# Mutating an antibody Fv against a PqqD family protein

The starting design was an antibody Fv modelled against a PqqD family protein from Bacillaceae. Every statement about binding here, like every structure, came from prediction rather than measurement.

Target sequence: MKYAQNLFVNYRVINNTTYVVLKEDAFILDEVGQLIWKEIGDGNTLENVITSVKETYKINHSNIDHIEKDIEDFINDLLNNKLIEAIS

Starting design: VH: EVQLVQSGAEVKKPGSSVKVSCKASGGIFDLIRLSWVRQAPGQGLEWMGGIDLLVDIINYAQKFQGRVTITADESTSTAYMELSSLRSEDTAVYYCARAKLLSNVFVSWGQGTLVTVSS VL: NFMLTQPHSVSESPGKTVTISCTRSSGRINGGYLYWYQQRPGSAPTTVIYRKGQRPSGVPDRFSGSIDSSSNSASLTISGLKTEDEADYYCQSVGDNPYTVVFGGGTKLTVL

The two are predicted to dock like this:
């Protein structure tokens, strides 16, 4: 399953914080959230996004189940709010 | 489940400092996004500040800026909150709490540490 | 830089329905970052509702959350009220800085 950013989402960066807006709802992206948003781009898999986060923050050999779950939950939040779309 | 174990109750004099510890049973990644929240007797929850170890960011609530210091020791998987210049109004139960990465909902709480400030 | 305002107390009889409000003082309420905690005396809080009214595993379905954009508020609704629901309830959101946290003032729920 691949996900892509919704083409009609507007966003702006204020003080290194990204606000992603669709209609009246705003999503506030912290630094990790911004990386996930960027890695989703115009098409990516959950596995590749998780791998990018783990490589960026050097998460190699630990209790990664809850970190991966937290990322998956966040991606599902983006999907449920229509900020991203499933494309395959 | 993540267990957060805090140091024991303390009795302090006004003007002194207190340092409360919070040890994670599952290692340092259980402290990746950790906050300190206090609750005075009969009062509500009050966020004091938090640390994000992934991005090395620390934020303090404006009310506590300058009096609170939050740190973490990766080798012992322990976070600390130090509150200085104590007053009687600082008498409270102090909690450490783990937030989910990205969503900031608190999913694990320490047992709380009672700090009593009396003359 | 906003506040979340809750009623100080609410009460209701067993079997009935209670609603606890949480009103945001400035800026638009965001249900994607609106959480509810239950705290019984002497215990740490536990999560009962997180984003968009979702329930963590183990929370009874008689707990529900909703957002009302017109009043800029969130609501926790407890139906089929039981005596064990007597507790303090807090709403919580993310601040304007996403690394910061805002709690509501808390609501004491009394059941008979």
């Amino acid at each position: 399953m691949k996900y892509a950013q919704n083409l009609f989402v507007n966003y702006r960066v204020i003080n290194n914080t990204t606000y992603v807006v669709l209609k009246e709802d705003a999503f506030i992206l912290d630094e990790v959230g911004q990386l996930i948003w960027k890695e989703i781009g115009d098409g990516n898999t959950l596995e590749n996004v998780i791998t990018s986060v783990k490589e960026t923050y050097k998460i190699n050999h630990s209790n990664i189940d809850h970190i991966e779950k937290d990322i998956e939950d966040f991606i599902n939040d983006l999907l449920n709010n229509k900020l991203i779309e499933a494309i395959s | 489940e993540v267990q957060l174990v805090q140091s024991g109750a303390e009795v302090k004099k006004p003007g002194s400092s207190v340092k409360v510890s919070c040890k994670a049973s599952g290692g340092i990644f259980d402290l990746i996004r950790l906050s300190w929240v206090r609750q005075a007797p009969g009062q509500g929850l009050e966020w004091m500040g938090g640390i994000d170890l992934l991005v090395d960011i620390i934020n303090y609530a404006q009310k506590f800026q300058g009096r609170v210091t939050i740190t973490a020791d990766e080798s012992t998987s322990t976070a600390y909150m130090e509150l200085s210049s104590l007053r009687s109004e600082d008498t409270a139960v102090y909690y450490c709490a783990r937030a989910k990465l990205l969503s900031n909902v608190f999913v694990s709480w320490g047992q709380g540490t009672l700090v009593t400030v009396s003359s | 830089n906003f506040m979340l305002t809750q009623p100080h107390s609410v009460s209701e009889s067993p079997g009935k329905t209670v609603t606890i409000s949480c009103t945001r003082s400035s800026g638009r309420i965001n249900g994607g970052y609106l959480y509810w905690y239950q705290q019984r005396p002497g215990s740490a809080p536990t999560t009962v509702i997180y984003r968009k009214g979702q329930r963590p595993s183990g929370v009874p379905d008689r707990f529900s959350g909703s957002i009302d954009s017109s009043s800029n508020s969130a609501s926790l609704t407890i139906s089929g009220l039981k005596t064990e629901d007597e507790a303090d309830y807090y709403c919580q959101s993310v601040g304007d800085n996403p690394y910061t946290v805002v709690f509501g003032g808390g609501t004491k729920l009394t059941v008979l």

Binder residues carry the prefix H: (heavy chain) or L: (light chain), and target residues carry none. Numbering runs sequentially along each chain and follows no antibody scheme.

The heavy chain sat mainly on the target's helices. In CDR-H3, H:Leu102 nestled among Val32, Ile36, Ile71 and Phe74, while H:Lys100 paired with Asp73. CDR-H2 covered Tyr57 and Ile59, and H:Arg33 of CDR-H1 formed a salt bridge with Asp30. In the light chain, CDR-L1 followed the backbone from Glu24 to Ile28, CDR-L2 faced Asp77 and Asn81, and CDR-L3 lay over Asp30.

## Step 1: L:K52A

L:K52A in CDR-L2 was predicted to be neutral. The lysine had rested against Asn81, whereas alanine made no lasting contact. Nearby, L:Tyr50 gained packing and a hydrogen bond with Asp77, which may have offset the loss. The starting design remained the current lead.

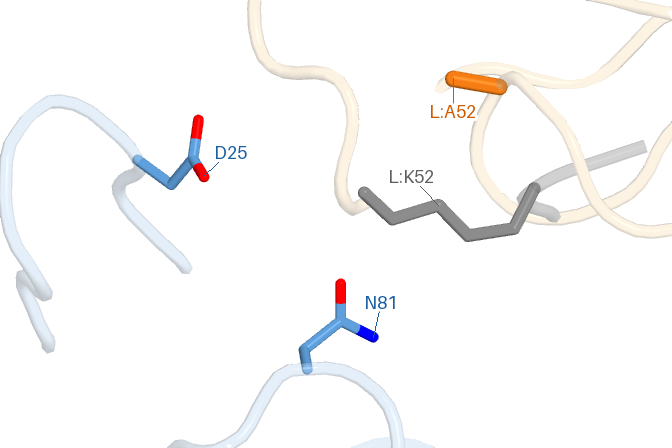
L:K52A near Asp25 and Asn81, with the old side chain in gray, the new one in orange and target residues in blue. The close-ups each come from a single predicted structure, whose polar contacts are dashed; only those that persist from model to model count as bonds in the text.

## Step 2: L:D96L

Predicted binding was essentially unchanged by L:D96L in CDR-L3. Aspartate and leucine each only grazed Tyr19, so exchanging a charge for a hydrophobic group probably mattered little at this edge of the interface. The mutation was not kept.

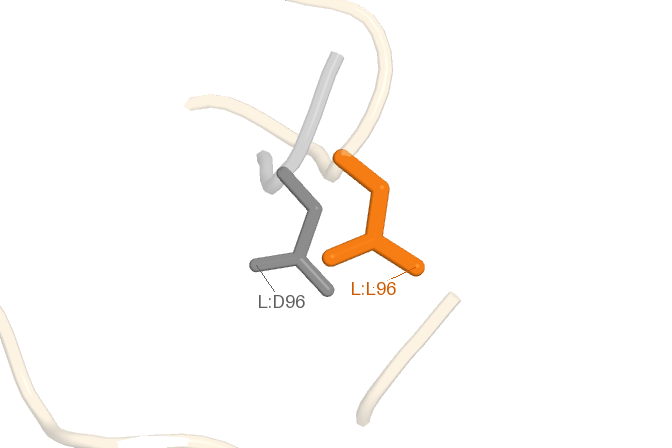
L:D96L, with no target residue close enough to be drawn.

## Step 3: H:R98Q, L:K52I and L:Y99F

The combination of H:R98Q, L:K52I and L:Y99F was predicted to be strongly deleterious and was dropped. In the current lead, H:Arg98 brushed His66 and Asp70, L:Lys52 met Asn81, and L:Tyr99 lay on Asp30 while hydrogen bonding to the Glu31 backbone. The variant could not be placed reliably on the target. Losing the tyrosine hydroxyl, or the positive charge near Asp70, might have been responsible, but neither change was tested alone.

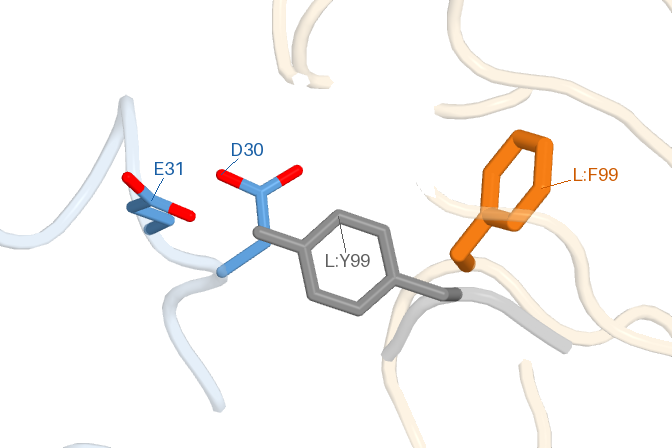
L:Y99F beside target residues Asp30 and Glu31.

## Step 4: L:R28N

With L:R28N in CDR-L1, the Fv was predicted to bind more tightly, and this variant became the current lead. Arginine had hydrogen bonded to the backbone of Glu24, a loop residue that the shorter asparagine scarcely reached. In CDR-L3, the L:Asp96 backbone gained a hydrogen bond to Thr17 as L:Pro98 lost its packing there. The light chain may have settled differently, though these exchanges did not clearly explain the gain.

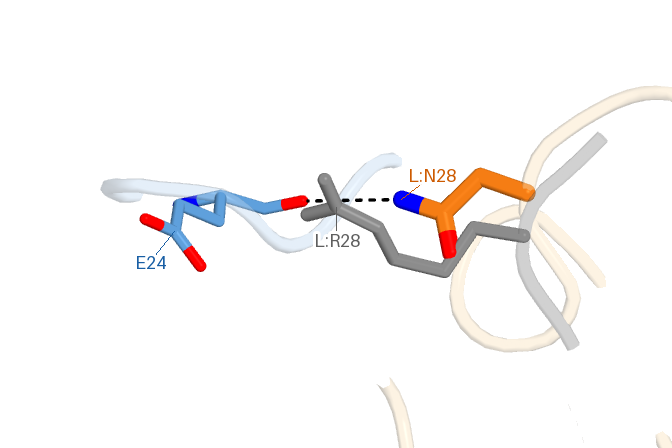
L:R28N next to target residue Glu24.

## Step 5: H:R33W, H:L101A and L:Y33L

Together, H:R33W, H:L101A and L:Y33L gave a variant predicted to bind far more weakly, and none was retained. Beforehand, H:Arg33 had paired with Asp30, H:Leu101 had held Asp70 through packing and a backbone hydrogen bond, and L:Tyr33 had bonded to the Ile28 backbone. No dependable model of the new complex emerged. Tryptophan lacks the charge, alanine the bulk and leucine the hydroxyl of the residues they replaced, so any could have contributed.

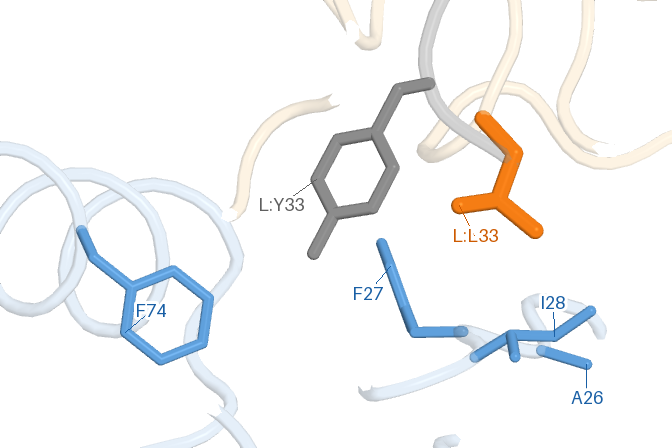
L:Y33L with target residues Ala26, Phe27, Ile28 and Phe74.

## Step 6: H:L101F, L:G31S and L:P98L

H:L101F, L:G31S and L:P98L were jointly predicted to be deleterious, so the current lead stood. H:Phe101 preserved the Asp70 contacts and also reached Val32, Ile67 and Ile71. L:Ser31 stayed as marginal as the glycine, and L:Leu98 added Leu29 to the proline's contacts with Ile28 and Asp30. However, L:Tyr99 lost its hydrogen bond to the Glu31 backbone. The extra bulk, or the loss of proline's rigidity, may have cost more than the added packing returned.

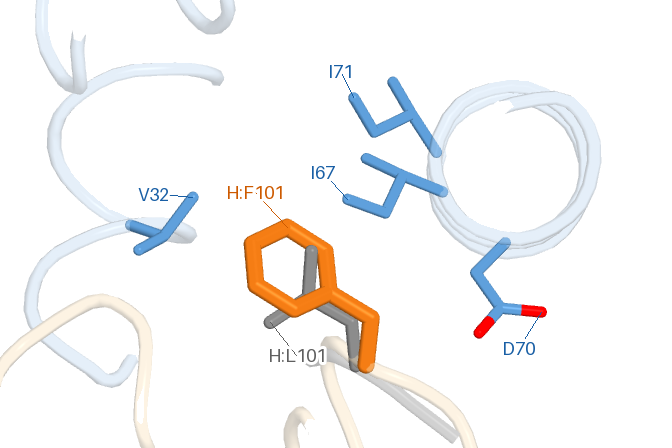
H:L101F among target residues Val32, Ile67, Asp70 and Ile71.

## Step 7: L:R51S and L:Y99D

Pairing L:R51S with L:Y99D was predicted to be highly deleterious, and both were discarded. L:Arg51 had leaned on Phe27, and L:Tyr99 had engaged Asp30 and Glu31. The variant's binding mode was too uncertain to interpret. Serine was plausibly too short to cover Phe27, while aspartate would have brought a negative charge toward acidic neighbours.

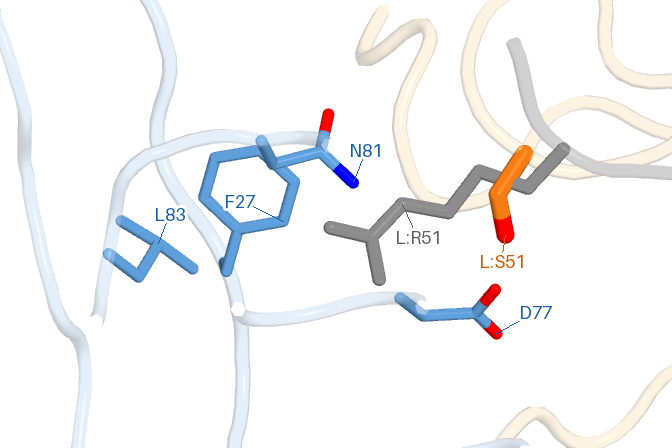
L:R51S with target residues Phe27, Asp77, Asn81 and Leu83.

## Step 8: H:V55Y and L:R51Y

Much weaker binding was predicted for H:V55Y with L:R51Y, leaving the current lead in place. H:Val55 had fitted against Glu31 and Tyr57, and L:Arg51 against Phe27. The tyrosines may have crowded these sites, but without a trustworthy structure the cause stayed unresolved.

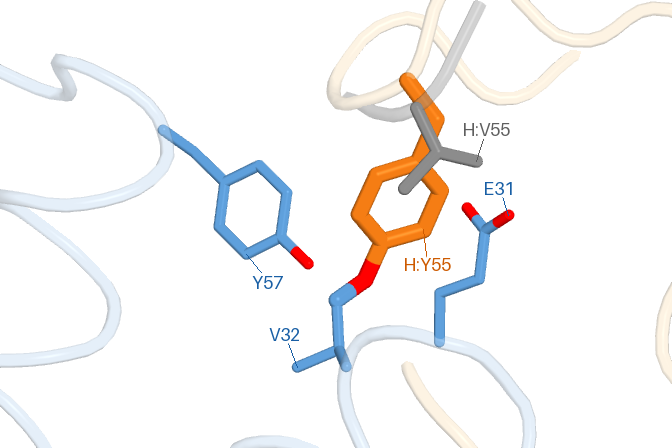
H:V55Y near target residues Glu31, Val32 and Tyr57.

## Step 9: H:I57T, H:K100R and L:D96N

The set H:I57T, H:K100R and L:D96N was predicted to be neutral and was not carried forward. H:Arg100 maintained the lysine's packing and its salt bridge to Asp73, and also paired with Asp77 along the same acidic helix. Meanwhile, H:Thr57 gave up a faint contact with Glu31, and L:Asn96 lost the backbone hydrogen bond to Thr17. Gains and losses may have cancelled.

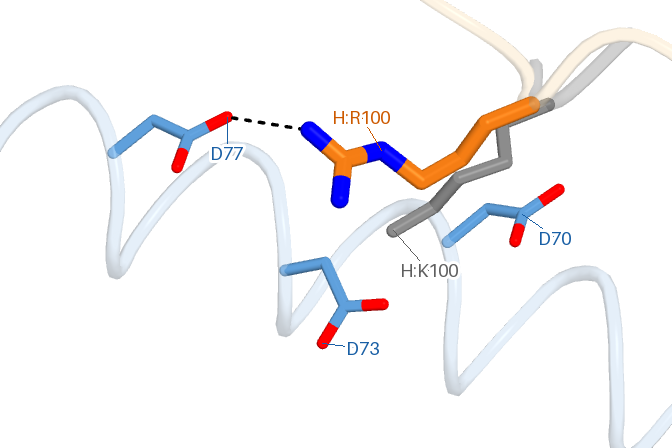
H:K100R facing target residues Asp70, Asp73 and Asp77.

## Step 10: H:I28S and L:N30S

Introducing H:I28S and L:N30S was predicted to be beneficial, and both entered the current lead. H:Ile28 had made no stable contact, whereas the small, polar serine lightly met Ser62. L:Ser30 hydrogen bonded to the Ala26 backbone, where asparagine had only skimmed the strand. Elsewhere, L:Ser69 bonded to Glu24 and L:Val94 met Ile28, although H:Phe29 left Ile64 and Ile67. A closer fit along the strand may have helped, but the credit could not be divided.

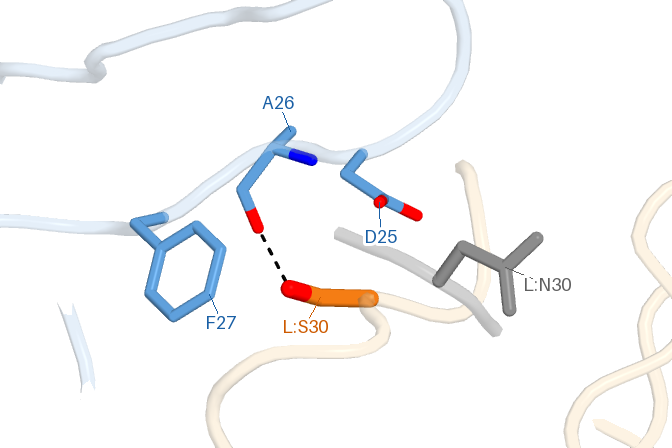
L:N30S alongside target residues Asp25, Ala26 and Phe27.

## Step 11: H:I32L, L:S30N and L:K52D

The variant carrying H:I32L, L:S30N and L:K52D was predicted to bind more tightly and took over as the current lead. H:Leu32 lay against His66, whereas isoleucine had contacted Ile67. Around it, H:Ser28 gained packing with His61 and a hydrogen bond to the Asn63 backbone, and H:Asp30 bonded to His61.

The restored L:Asn30 exchanged serine's Ala26 bond for packing and a hydrogen bond with Asp25. L:Lys52 had by then formed a salt bridge to Asp25, while L:Asp52 merely brushed Asn80. Better seating of CDR-H1 may have outweighed that loss. Since opposite swaps at L:30 each accompanied a gain, neither residue was shown to be superior.

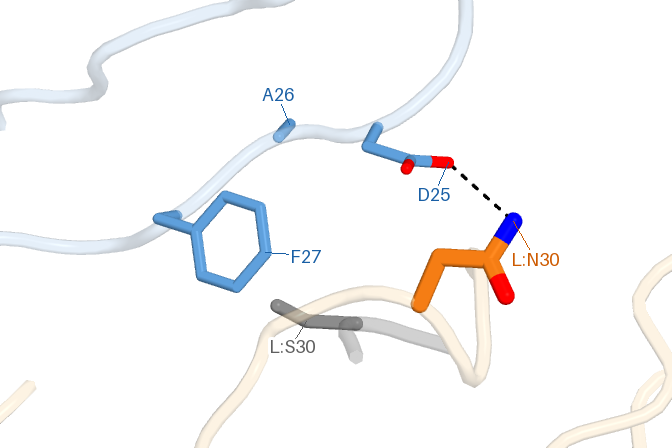
L:S30N alongside target residues Asp25, Ala26 and Phe27.

## Step 12: L:N30D

On its own, L:N30D was predicted to be neutral, so asparagine stayed. Aspartate still lay against Asp25 but replaced the hydrogen bond with a close approach of like charges. A new bond between its backbone and that of Ala26 may have compensated for the repulsion.

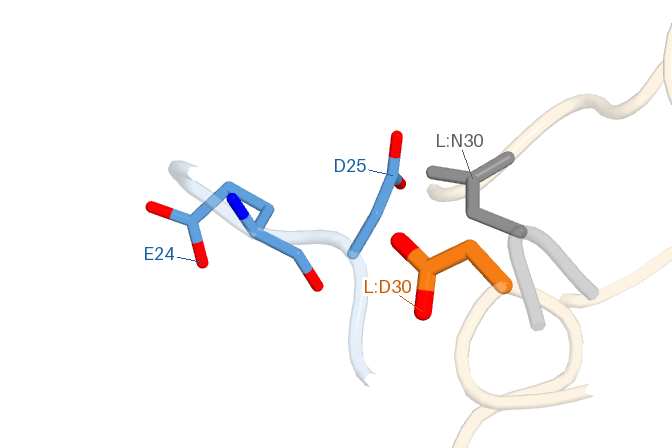
L:N30D near target residues Glu24 and Asp25.

## Step 13: H:G27N, L:N97Y and L:P98S

H:G27N, L:N97Y and L:P98S were predicted to be deleterious as a group and were set aside. H:Asn27 met His66 more fully than glycine had, and L:Tyr97 traded a glancing contact with Ile28 for equally faint ones with Asn15 and Thr17. L:Ser98 kept only Asp30 from the proline's footprint across Ile28, Leu29 and Asp30. As in step 6, losing proline may have loosened CDR-L3, though other mutations were present both times.

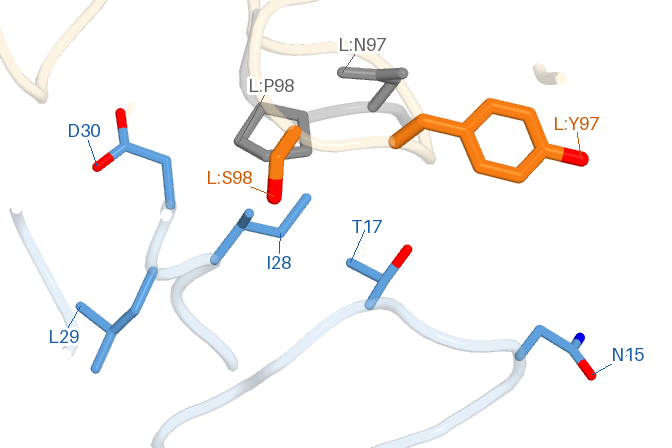
L:P98S and L:N97Y with target residues Asn15, Thr17, Ile28, Leu29 and Asp30.

## Step 14: L:Y33I

L:Y33I left predicted binding about the same and was not adopted. Tyrosine had covered Ile28 and bonded to its backbone, while isoleucine made no persistent contact. New packing of H:Leu31 with His66 and H:Leu101 with Asp70 possibly made up the difference. This tolerance hinted that the heavy-chain mutations mattered more in step 5, although both the background and the replacement differed.

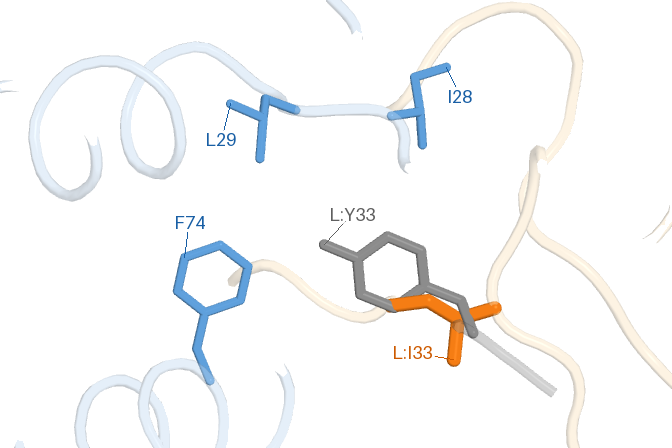
L:Y33I near target residues Ile28, Leu29 and Phe74.

## Step 15: H:L54I and H:K100L

With H:L54I and H:K100L, the Fv was predicted to bind much more weakly, and the pair was rejected. H:Ile54 retained Tyr57 but lost Ile59. H:Leu100 could not form the Asp73 salt bridge and hardly reached either Asp70 or Asp73. Its neighbours changed too: H:Leu101 lost its backbone bond to Asp70 despite gaining packing there, and H:Leu102 exchanged Ile36 for Gly33. Removing the positive charge plausibly unseated CDR-H3, though H:L54I may have shared the blame.

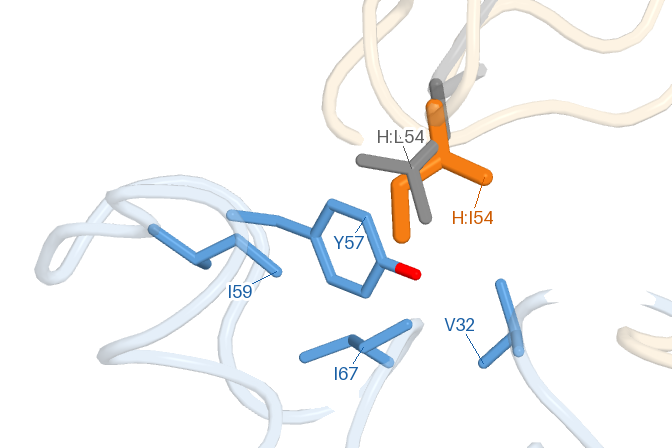
H:L54I among target residues Val32, Tyr57, Ile59 and Ile67.

## The resulting design: H:I28S, H:I32L, L:R28N and L:K52D

The variant from step 11 ranked best overall. It had a confidently modelled interface and was predicted to bind far more tightly than the starting design.

Final design: VH: EVQLVQSGAEVKKPGSSVKVSCKASGGSFDLLRLSWVRQAPGQGLEWMGGIDLLVDIINYAQKFQGRVTITADESTSTAYMELSSLRSEDTAVYYCARAKLLSNVFVSWGQGTLVTVSS VL: NFMLTQPHSVSESPGKTVTISCTRSSGNINGGYLYWYQQRPGSAPTTVIYRDGQRPSGVPDRFSGSIDSSSNSASLTISGLKTEDEADYYCQSVGDNPYTVVFGGGTKLTVL

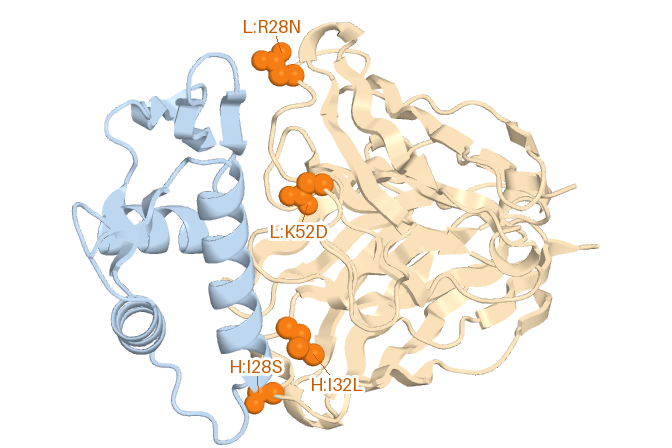
The final complex, with the target in pale blue, the binder in pale orange and side chains that differ from the start as orange spheres.

## What this target wants from a binder

The predictions favored positive side chains opposite the target's central aspartates: H:Arg33 at Asp30, H:Arg98 at Asp70, and lysine or arginine at H:100 for Asp73. Aliphatic residues covered the hydrophobic patches, with H:Leu102 among Val32, Ile36, Ile71 and Phe74, H:Leu31 and H:Leu101 against Ile67, and H:Leu54 and H:Val55 over Tyr57.

At the rim, the preferred design used compact polar residues: H:Ser28 and H:Asp30 near His61, and L:Asn28 and L:Asn30 near Glu24 and Asp25. Only L:R28N was predicted to be beneficial in isolation. L:Pro98 and L:Tyr99 held the stretch from Ile28 to Glu31, while L:30, L:33, L:52 and L:96 each tolerated a single mutation.

The predictions disfavored combinations that removed those heavy-chain positive charges, put aromatic rings at H:55 or H:101, or replaced L:Arg51, L:Pro98 or L:Tyr99. These mutations always came in groups, so each individual caution remained an inference.